# Binder side chains at a helix and its neighbouring loops

How can one small protein complement a surface where oily side chains alternate with acids and bases? That is the problem posed by this site on a small CPxCG-related zinc finger protein from Natrialbaceae, which spans a long helix and adjoining strands and loops.

Target sequence: MTARLEATTERLDALEGRQRQLERTVAAVAREAGLSVGSPCTRCDRSHTLVKSGLVYCPECGYRRTL

Starting 94-residue minibinder: DEEEDYSEEEFEEEKKIVKNDIRYLLKLAEKAEKKLEEEEDDEEKKRLIKNISKIARAAYLLLHIVPKASRKLLKELKRIIKGLIEEIKEILAD

Here is the predicted structure of the unmutated complex.
């Protein structure tokens, strides 16, 4: 129990750390391309949206709206 | 720290490699989510599933914007994606 719980906690911390690292780097890629990362797509719930010049769009499912 | 730039040919090849790694990561993430959902419902597993779901959502977006990545950010993505693959493989092996 204790050893298994500690191993699970260590995996949680490591995974969470890399998850945040991925999100920050994805945002940096978007920013250099003139885009911002938006909220999760409410249509497909599979991808984040991208935001540019008053347009919000999901590159995965094609959902889009103007701001 | 300064890193040597990819040649133009190496850069395009690295984009393809990273995209394939992202697709592999997404496949592993799907398997890991399913495995954890079949196990007993506890708070640590719920947190793992939530984090894996967030990883998948970011990776799905990344597939569409990798071609736009600078050489520096592509190298960083390569490292991050490989680390995530290894961590999710450990979850699957458990």
């Amino acid at each position: 129990m204790t050893a298994r719980l500690e191993a699970t906690t260590e995996r949680l911390d490591a995974l969470e750390g890399r998850q945040r690292q991925l999100e920050r780097t994805v945002a940096a890629v978007a920013r250099e391309a003139g885009l911002s990362v938006g909220s999760p797509c409410t249509r497909c719930d599979r991808s984040h949206t991208l935001v540019k010049s008053g347009l919000v769009y999901c590159p995965e499912c094609g959902y889009r709206r103007t701001l | 720290d300064e890193e040597e730039d990819y040649s133009e040919e190496e850069f395009e090849e690295e984009k393809k490699i990273v995209k394939n790694d992202i697709r592999y990561l997404l496949k592993l993430a799907e398997k890991a989510e399913k495995k954890l959902e079949e196990e007993e419902d506890d708070e640590e597993k719920k947190r793992l599933i939530k984090n894996i779901s967030k990883i998948a959502r970011a990776a799905y977006l990344l597939l569409h914007i990798v071609p736009k990545a600078s050489r520096k950010l592509l190298k960083e993505l390569k490292r991050i994606i490989k680390g995530l693959i290894e961590e999710i493989k450990e979850i699957l092996a458990d």

Every structure here, and every gain, loss or tie in binding, is a computational estimate rather than a measurement. Each variant is built on and compared with the template, the best design so far, and its changes carry forward only if it becomes the new template.

## Variant 1

Q: Does binding get worse or better with Lys54Gln, Ala69Tyr, Arg79Asn and Glu87Ile?

A: Most likely neither, by prediction. The binder shifts, and position 54 in its helix 2 leaves target Gln19 to hydrogen-bond with target Asp45 and His48. Meanwhile, binder Ile87 cannot keep glutamate's salt bridge to target Arg18, and loop residue Tyr69 loses alanine's contact with target Val29. Gains and losses may cancel.

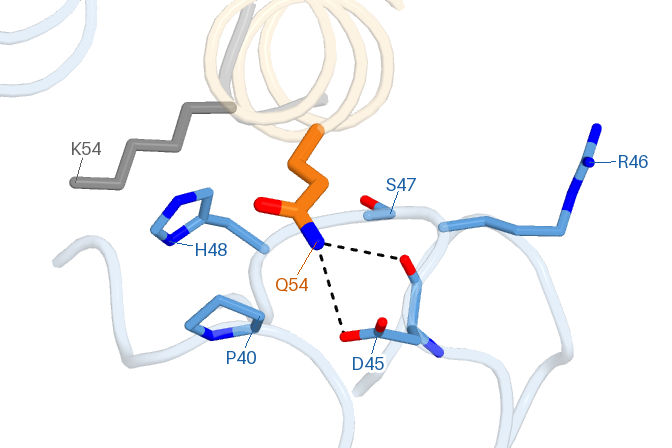
Lys54Gln is shown with the old binder laid onto the new pose, the old side chain gray, the new orange, and target Pro40, Asp45, Arg46, Ser47 and His48 blue. Each close-up shows one of several predicted models, with close polar atoms joined by dashes; the discussion ignores those that don't recur across predictions.

## Variant 2

Q: True or false: with Asn51Thr, Ala58His, Ile88Val and Glu90Leu, the binder no longer binds as well as the template.

A: False; it is predicted to bind better, and becomes the template. In helix 2, Ala58 reaches only target Leu22, whereas His58 also reaches target Glu23, Val26 and His48. A ring with polar nitrogens plausibly suits this mixed patch. Binder Thr51 adds target Gln19 to its contacts, Leu90 newly rests against target Arg11, and Val88 makes no lasting contact. No change can be credited alone.

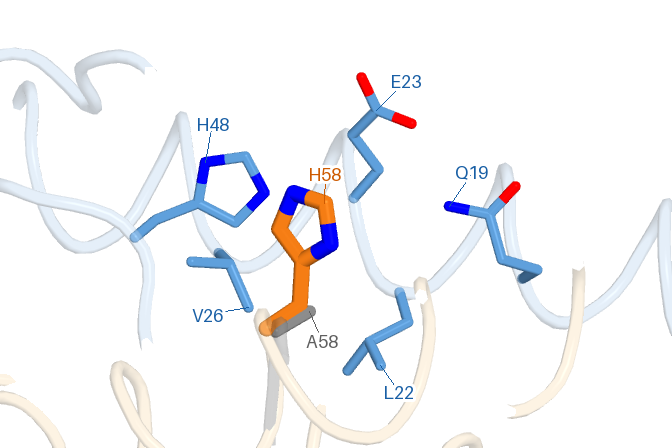
Ala58His is shown with target Gln19, Leu22, Glu23, Val26 and His48.

## Variant 3

Q: What are Tyr60Asp, Gly83Lys, Leu84Phe and Leu90Val likely to do to binding?

A: Likely nothing, as computed. In helix 3, Phe84 keeps leucine's contacts and adds target Leu15 and Gln19. However, binder Asp60 sits near target Glu60, and binder Lys83 near target Arg18. These like-charge pairs may offset the wider packing.

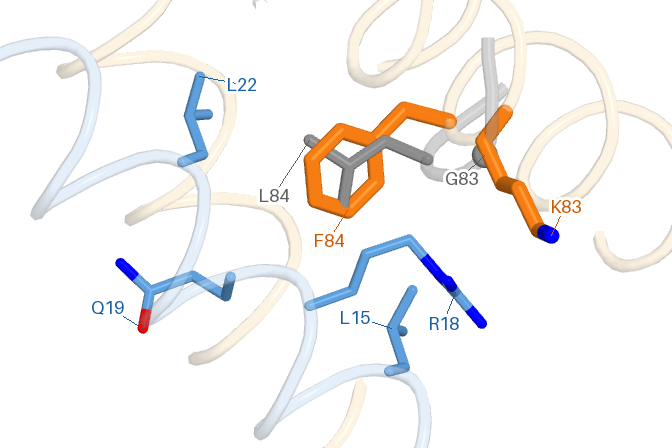
Leu84Phe and Gly83Lys appear with target Leu15, Arg18, Gln19 and Leu22.

## Variant 4

Q: Is binding worse or better with Arg47Asn, Leu61Thr, Ala69Ile and Arg79Ser?

A: Far worse, the prediction says. Leu61 in helix 2 nestles among target Val37, His48, Leu50 and Pro59, while Thr61 meets only target Tyr57 and Pro59. Threonine is probably too short and polar for this largely hydrophobic patch. The binder also shifts and loses Arg47's salt bridge to target Glu16, so the cause may be shared.

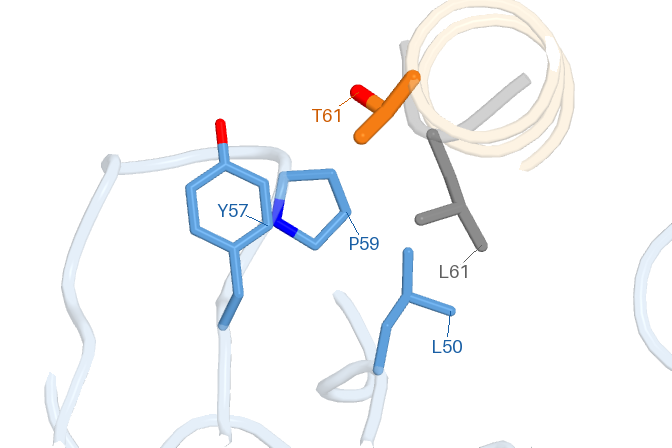
Leu61Thr appears with target Leu50, Tyr57 and Pro59, the old binder laid onto the new pose.

## Variant 5

Q: True or false: Tyr60Asn, Ile65Phe, Leu73Met and Glu87Trp leave binding weaker than the template's.

A: True; predicted binding is much weaker. Binder Phe65 and Trp87 touch more of the target than their predecessors, but the salt bridge to target Arg18 goes, as does binder His64's hydrogen bond to target Glu60. In helix 3, Met73 keeps target Val29 but loses Ala28 and Glu32. Added bulk apparently cannot replace these interactions.

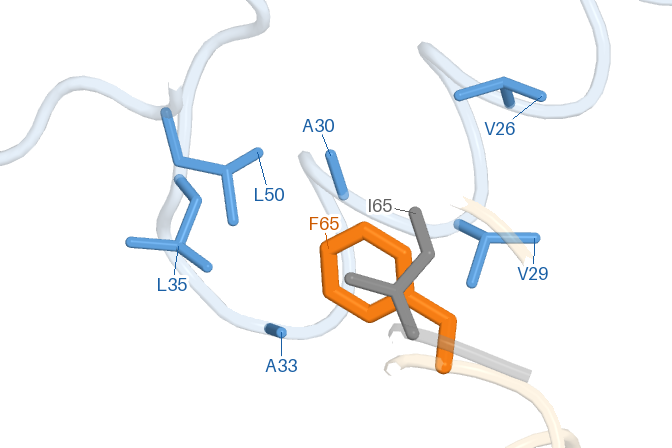
Ile65Phe is shown with target Val26, Val29, Ala30, Ala33, Leu35 and Leu50.

## Variant 6

Q: What are Leu48Phe, Leu62Ile, Ile65Tyr and Lys68Met likely to do to binding?

A: Diminish it, by prediction. Within helix 2, Phe48 and Ile62 gain contacts, and Met68 keeps target Ala33. Tyr65 abandons isoleucine's partners, target Val29 and Ala30, for target Leu35, Leu50 and Pro59. A large ring bearing a hydroxyl may fit poorly among these nonpolar residues.

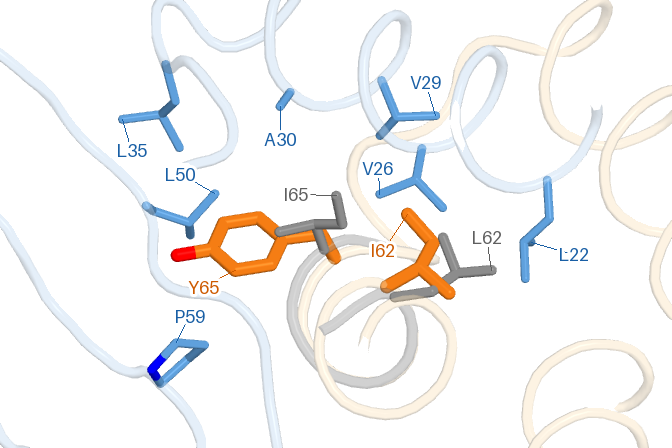
Ile65Tyr and Leu62Ile appear with target residues including Val26, Val29, Ala30, Leu35 and Leu50.

## Variant 7

Q: Do Ile22Val, His58Leu, Glu76Arg and Arg79Lys make binding worse or better?

A: Most likely neither, as modelled. Binder Leu58 loses target Val26 but retains Leu22, Glu23 and His48, suggesting that reach matters more here than histidine's particular chemistry. Binder Arg76 still meets target Thr25, while Val22 and Lys79 have no stable target contact.

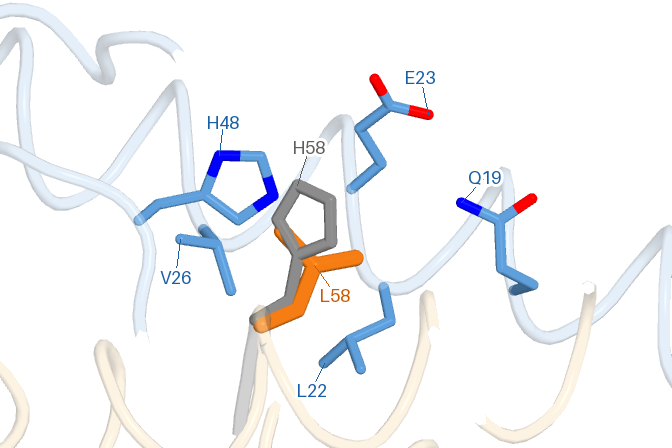
His58Leu is shown with target Gln19, Leu22, Glu23, Val26 and His48.

## Variant 8

Q: True or false: with Leu48Met, Ile65Leu, Ile80Asn and Gly83Gln, binding falls below the template's.

A: False; it is expected to bind about as well. Binder Leu65 trades target Val29 and Ala30 for another nonpolar partner, Leu50. In helix 3, Asn80 replaces isoleucine's packing with a hydrogen bond to target Thr25. Gln83 hydrogen-bonds to target Arg18, perhaps compensating for binder Glu87's lost salt bridge.

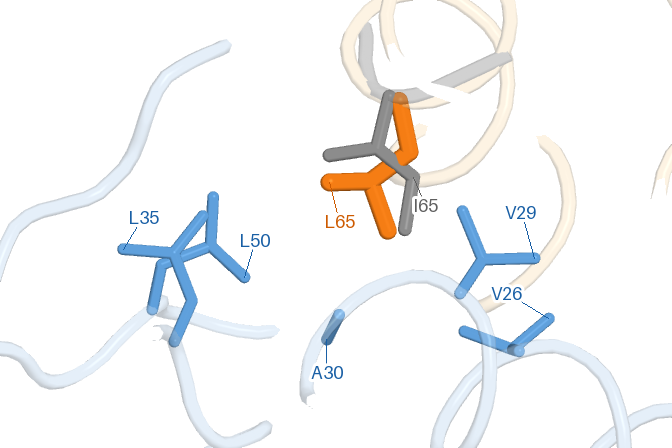
Ile65Leu appears with target Val26, Val29, Ala30, Leu35 and Leu50.

## Variant 9

Q: What effect are Thr51Lys, Tyr60Lys, Ala69Ile and Gly83Glu likely to have?

A: Essentially none on computed binding. Binder Lys51, Lys60 and Glu83 form new salt bridges with target Glu16, Glu60 and Arg18, respectively, while binder Arg47 loses its bridge to Glu16. Pairing charges means shedding some of their water, a cost that may consume the gain.

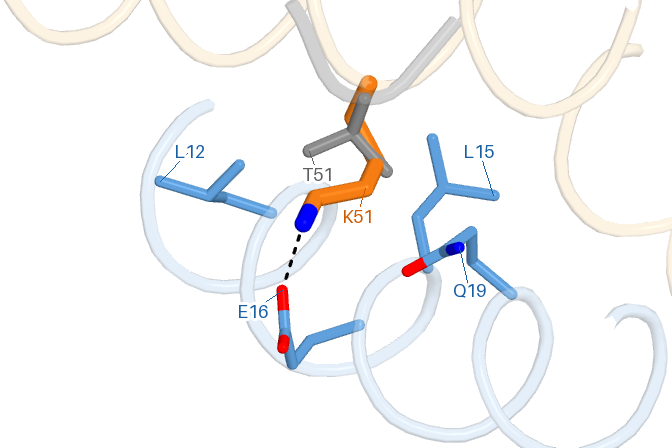
Thr51Lys is shown with target Leu12, Leu15, Glu16 and Gln19.

## Variant 10

Q: Does binding get worse or better with Glu44Asn, Leu77His, Glu87Ile and Ile91Leu?

A: Much worse, by prediction. In helix 3, His77 loses leucine's contact with target Thr25, and Ile87 forfeits the bridge to target Arg18. The binder shifts, with position 44 moving from target Leu12 to Thr9 and its loop releasing target Val29 and Glu32. Glu87Ile also appears in the neutral variant 1, so it seems an insufficient explanation alone.

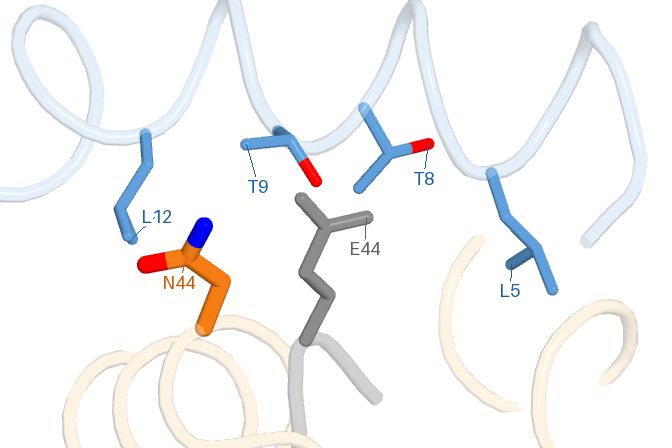
Glu44Asn appears with target Leu5, Thr8, Thr9 and Leu12.

## Variant 11

Q: True or false: Lys54Glu, Leu61Lys, Ile65Val and Ile91Asp weaken binding relative to the template.

A: True; modelled binding drops sharply. Binder Lys61 loses target Leu50 and Pro59, and the smaller Val65 loses target Ala30. Placing a charge at the hydrophobic patch is probably costly, and a new salt bridge from binder Asp91 to target Arg11 does not rescue the variant.

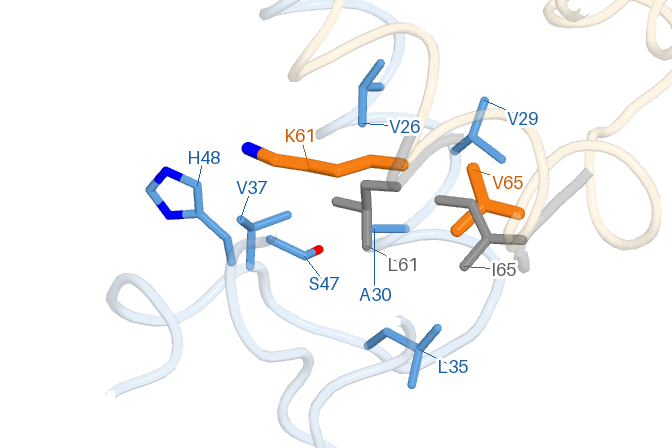
Leu61Lys and Ile65Val are shown with target residues including Val29, Ala30, Val37 and His48.

## Variant 12

Q: What are Ala59Val, Tyr60Ser, Leu61Lys and Leu73Ala likely to do to binding?

A: Diminish it greatly, as computed. Binder Lys61 hydrogen-bonds to target His48, but lies among target Val26, Val37 and Leu50, probably poor company for a charge. Binder Ser60 only grazes tyrosine's former partners, and Ala73 loses target Ala28 and Glu32. Binder His64's hydrogen bond to target Glu60 also disappears.

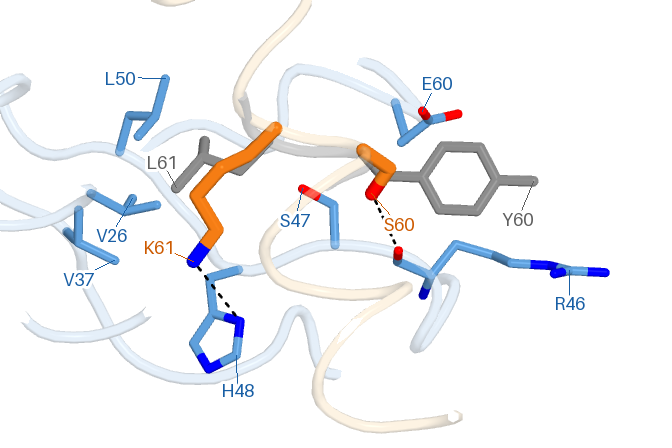
Leu61Lys and Tyr60Ser appear with target residues including Val37, Arg46, His48, Leu50 and Glu60.

## Variant 13

Q: Is binding worse or better with Arg57Lys, Tyr60Phe, Glu76Pro and Leu90Phe?

A: Most likely neither, the prediction says. Binder Lys57 preserves the salt bridge to target Asp45. Phe60 keeps tyrosine's contacts with target Arg46, Ser47 and Glu60, so the hydroxyl seems dispensable. Pro76 loses target Thr25 and could strain helix 3; the contacts do not explain why it is tolerated.

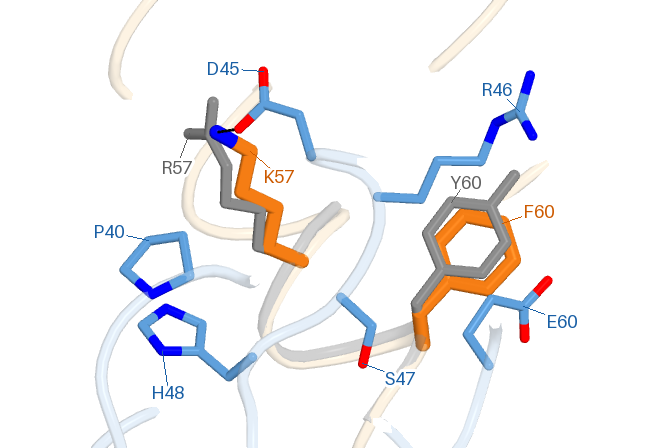
Arg57Lys and Tyr60Phe are shown with target Pro40, Asp45, Arg46, Ser47, His48 and Glu60.

## Variant 14

Q: True or false: with Glu44Arg, Tyr60Arg, Ala69Gly and Leu84Glu, the binder no longer binds as well as the template.

A: False; predicted binding is about equal. Binder Arg60 and Glu84 gain hydrogen bonds to the target backbone at Arg46 and Gln19, respectively. Possibly offsetting this, Arg60 approaches target Arg46's positive charge, and binder Gly69 lacks the methyl group that meets target Val29.

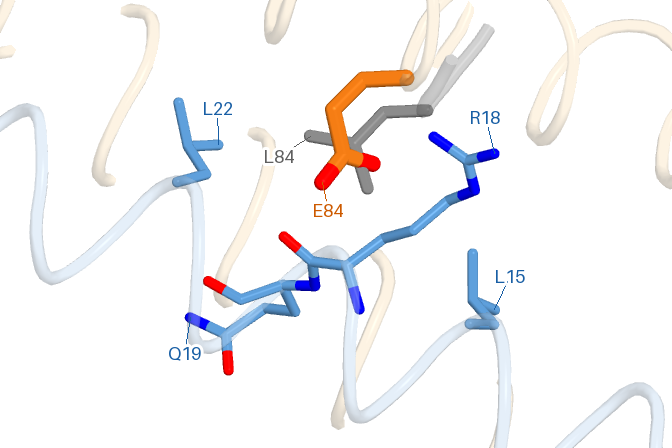
Leu84Glu appears with target Leu15, Arg18, Gln19 and Leu22.

## Variant 15

Q: What are Glu44Val, Arg47Gln, Ala56Met and Tyr60Arg likely to do to binding?

A: Enhance it, by prediction, making this the template. In helix 2, Val44 touches target Thr8 as well as Leu12, a surface that plausibly prefers valine to glutamate. Gln47 keeps target Leu12 but gives up the bridge to target Glu16, and Met56, like alanine, only brushes target Arg46. Binder Arg60 again hydrogen-bonds to that residue's backbone. Because it does so in the neutral variant 14 too, the gain probably depends on the accompanying changes.

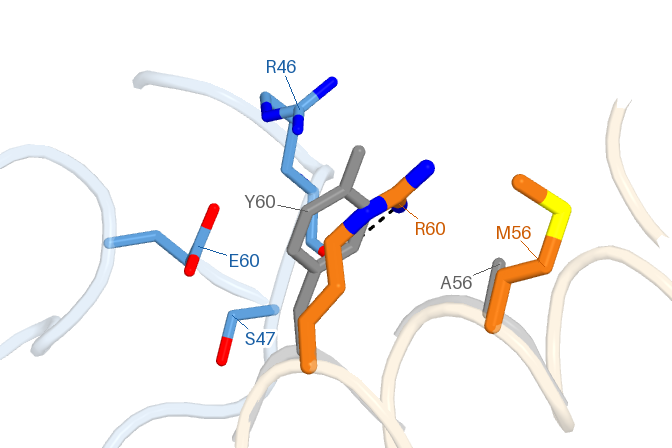
Tyr60Arg and Ala56Met are shown with target Arg46, Ser47 and Glu60.

## Variant 16

Q: Do Gln47Arg, Ile55Thr, Lys68Ser and Leu90Lys make binding worse or better?

A: Most likely neither, as computed. In helix 2, the smaller Thr55 loses isoleucine's packing against target Leu15 and Gln19, and Ser68 only skims target Ala33. New contacts from binder Val44 to target Leu5 and binder Leu48 to target Arg11 may compensate. Restoring binder Arg47 does not restore its salt bridge.

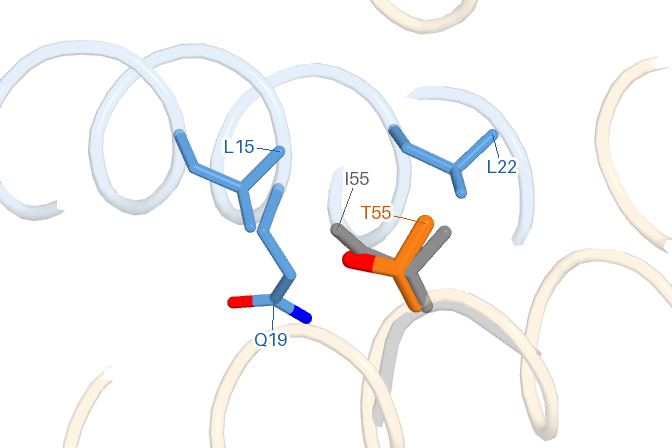
Ile55Thr appears with target Leu15, Gln19 and Leu22.

## Variant 17

Q: True or false: Asp5Asn, Leu48Gln, Thr51Val and Leu73Phe leave binding weaker than the template's.

A: False; modelled binding is much the same, probably because the contacts are too. Binder Gln48 keeps target Leu12, Val51 matches threonine in shape and partners, and Phe73 still covers target Ala28, Val29 and Glu32. Binder position 5 remains without a lasting contact.

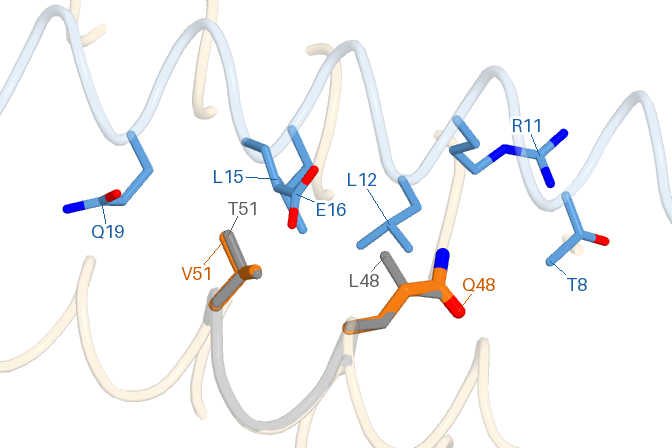
Thr51Val and Leu48Gln are shown with target Thr8, Arg11, Leu12, Leu15, Glu16 and Gln19.

## The resulting design

The best design is variant 15, predicted to bind better than the start, with a confidently modelled interface. It carries Asn51Thr, Ala58His, Ile88Val and Glu90Leu from variant 2, plus Glu44Val, Arg47Gln, Ala56Met and Tyr60Arg.

Final sequence: DEEEDYSEEEFEEEKKIVKNDIRYLLKLAEKAEKKLEEEEDDEVKKQLIKTISKIMRHARLLLHIVPKASRKLLKELKRIIKGLIEEVKLILAD

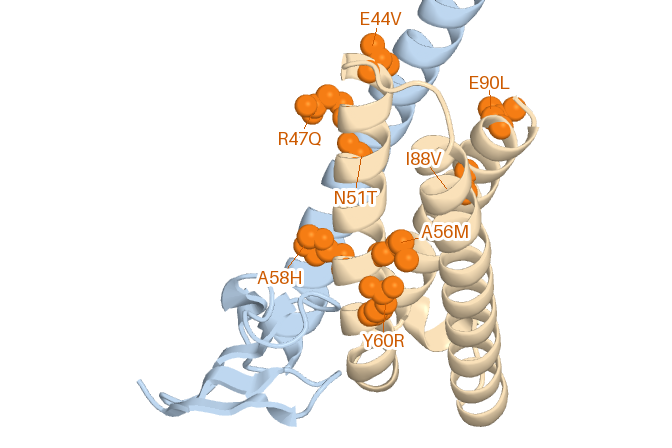
The whole final complex shows the target in pale blue, the binder in pale orange, and side chains differing from the start as orange spheres.

## What this target wants

Because the changes come in groups, preferences at single positions are inferences. In binder helix 2, the predictions most consistently favor leucine at 61, against target Val37, Leu50 and Pro59. They also favor isoleucine or leucine at 65, and a side chain at 58 long enough to reach target Glu23 and His48. Valine at 44 and arginine at 60 belong to the best combination, though both positions tolerate alternatives.

In helix 3, the predictions favor leucine or phenylalanine at 73, covering target Ala28, Val29 and Glu32, and more tentatively leucine at 77. The favored designs also keep a positive charge at binder 57 beside target Asp45, and binder His64's hydrogen bond to target Glu60.

The predictions argue against threonine or lysine at 61, aromatic rings at 65, and reduced coverage at 73. Extra contacts and salt bridges do not reliably improve predicted binding, so preserving the hydrophobic fit comes first.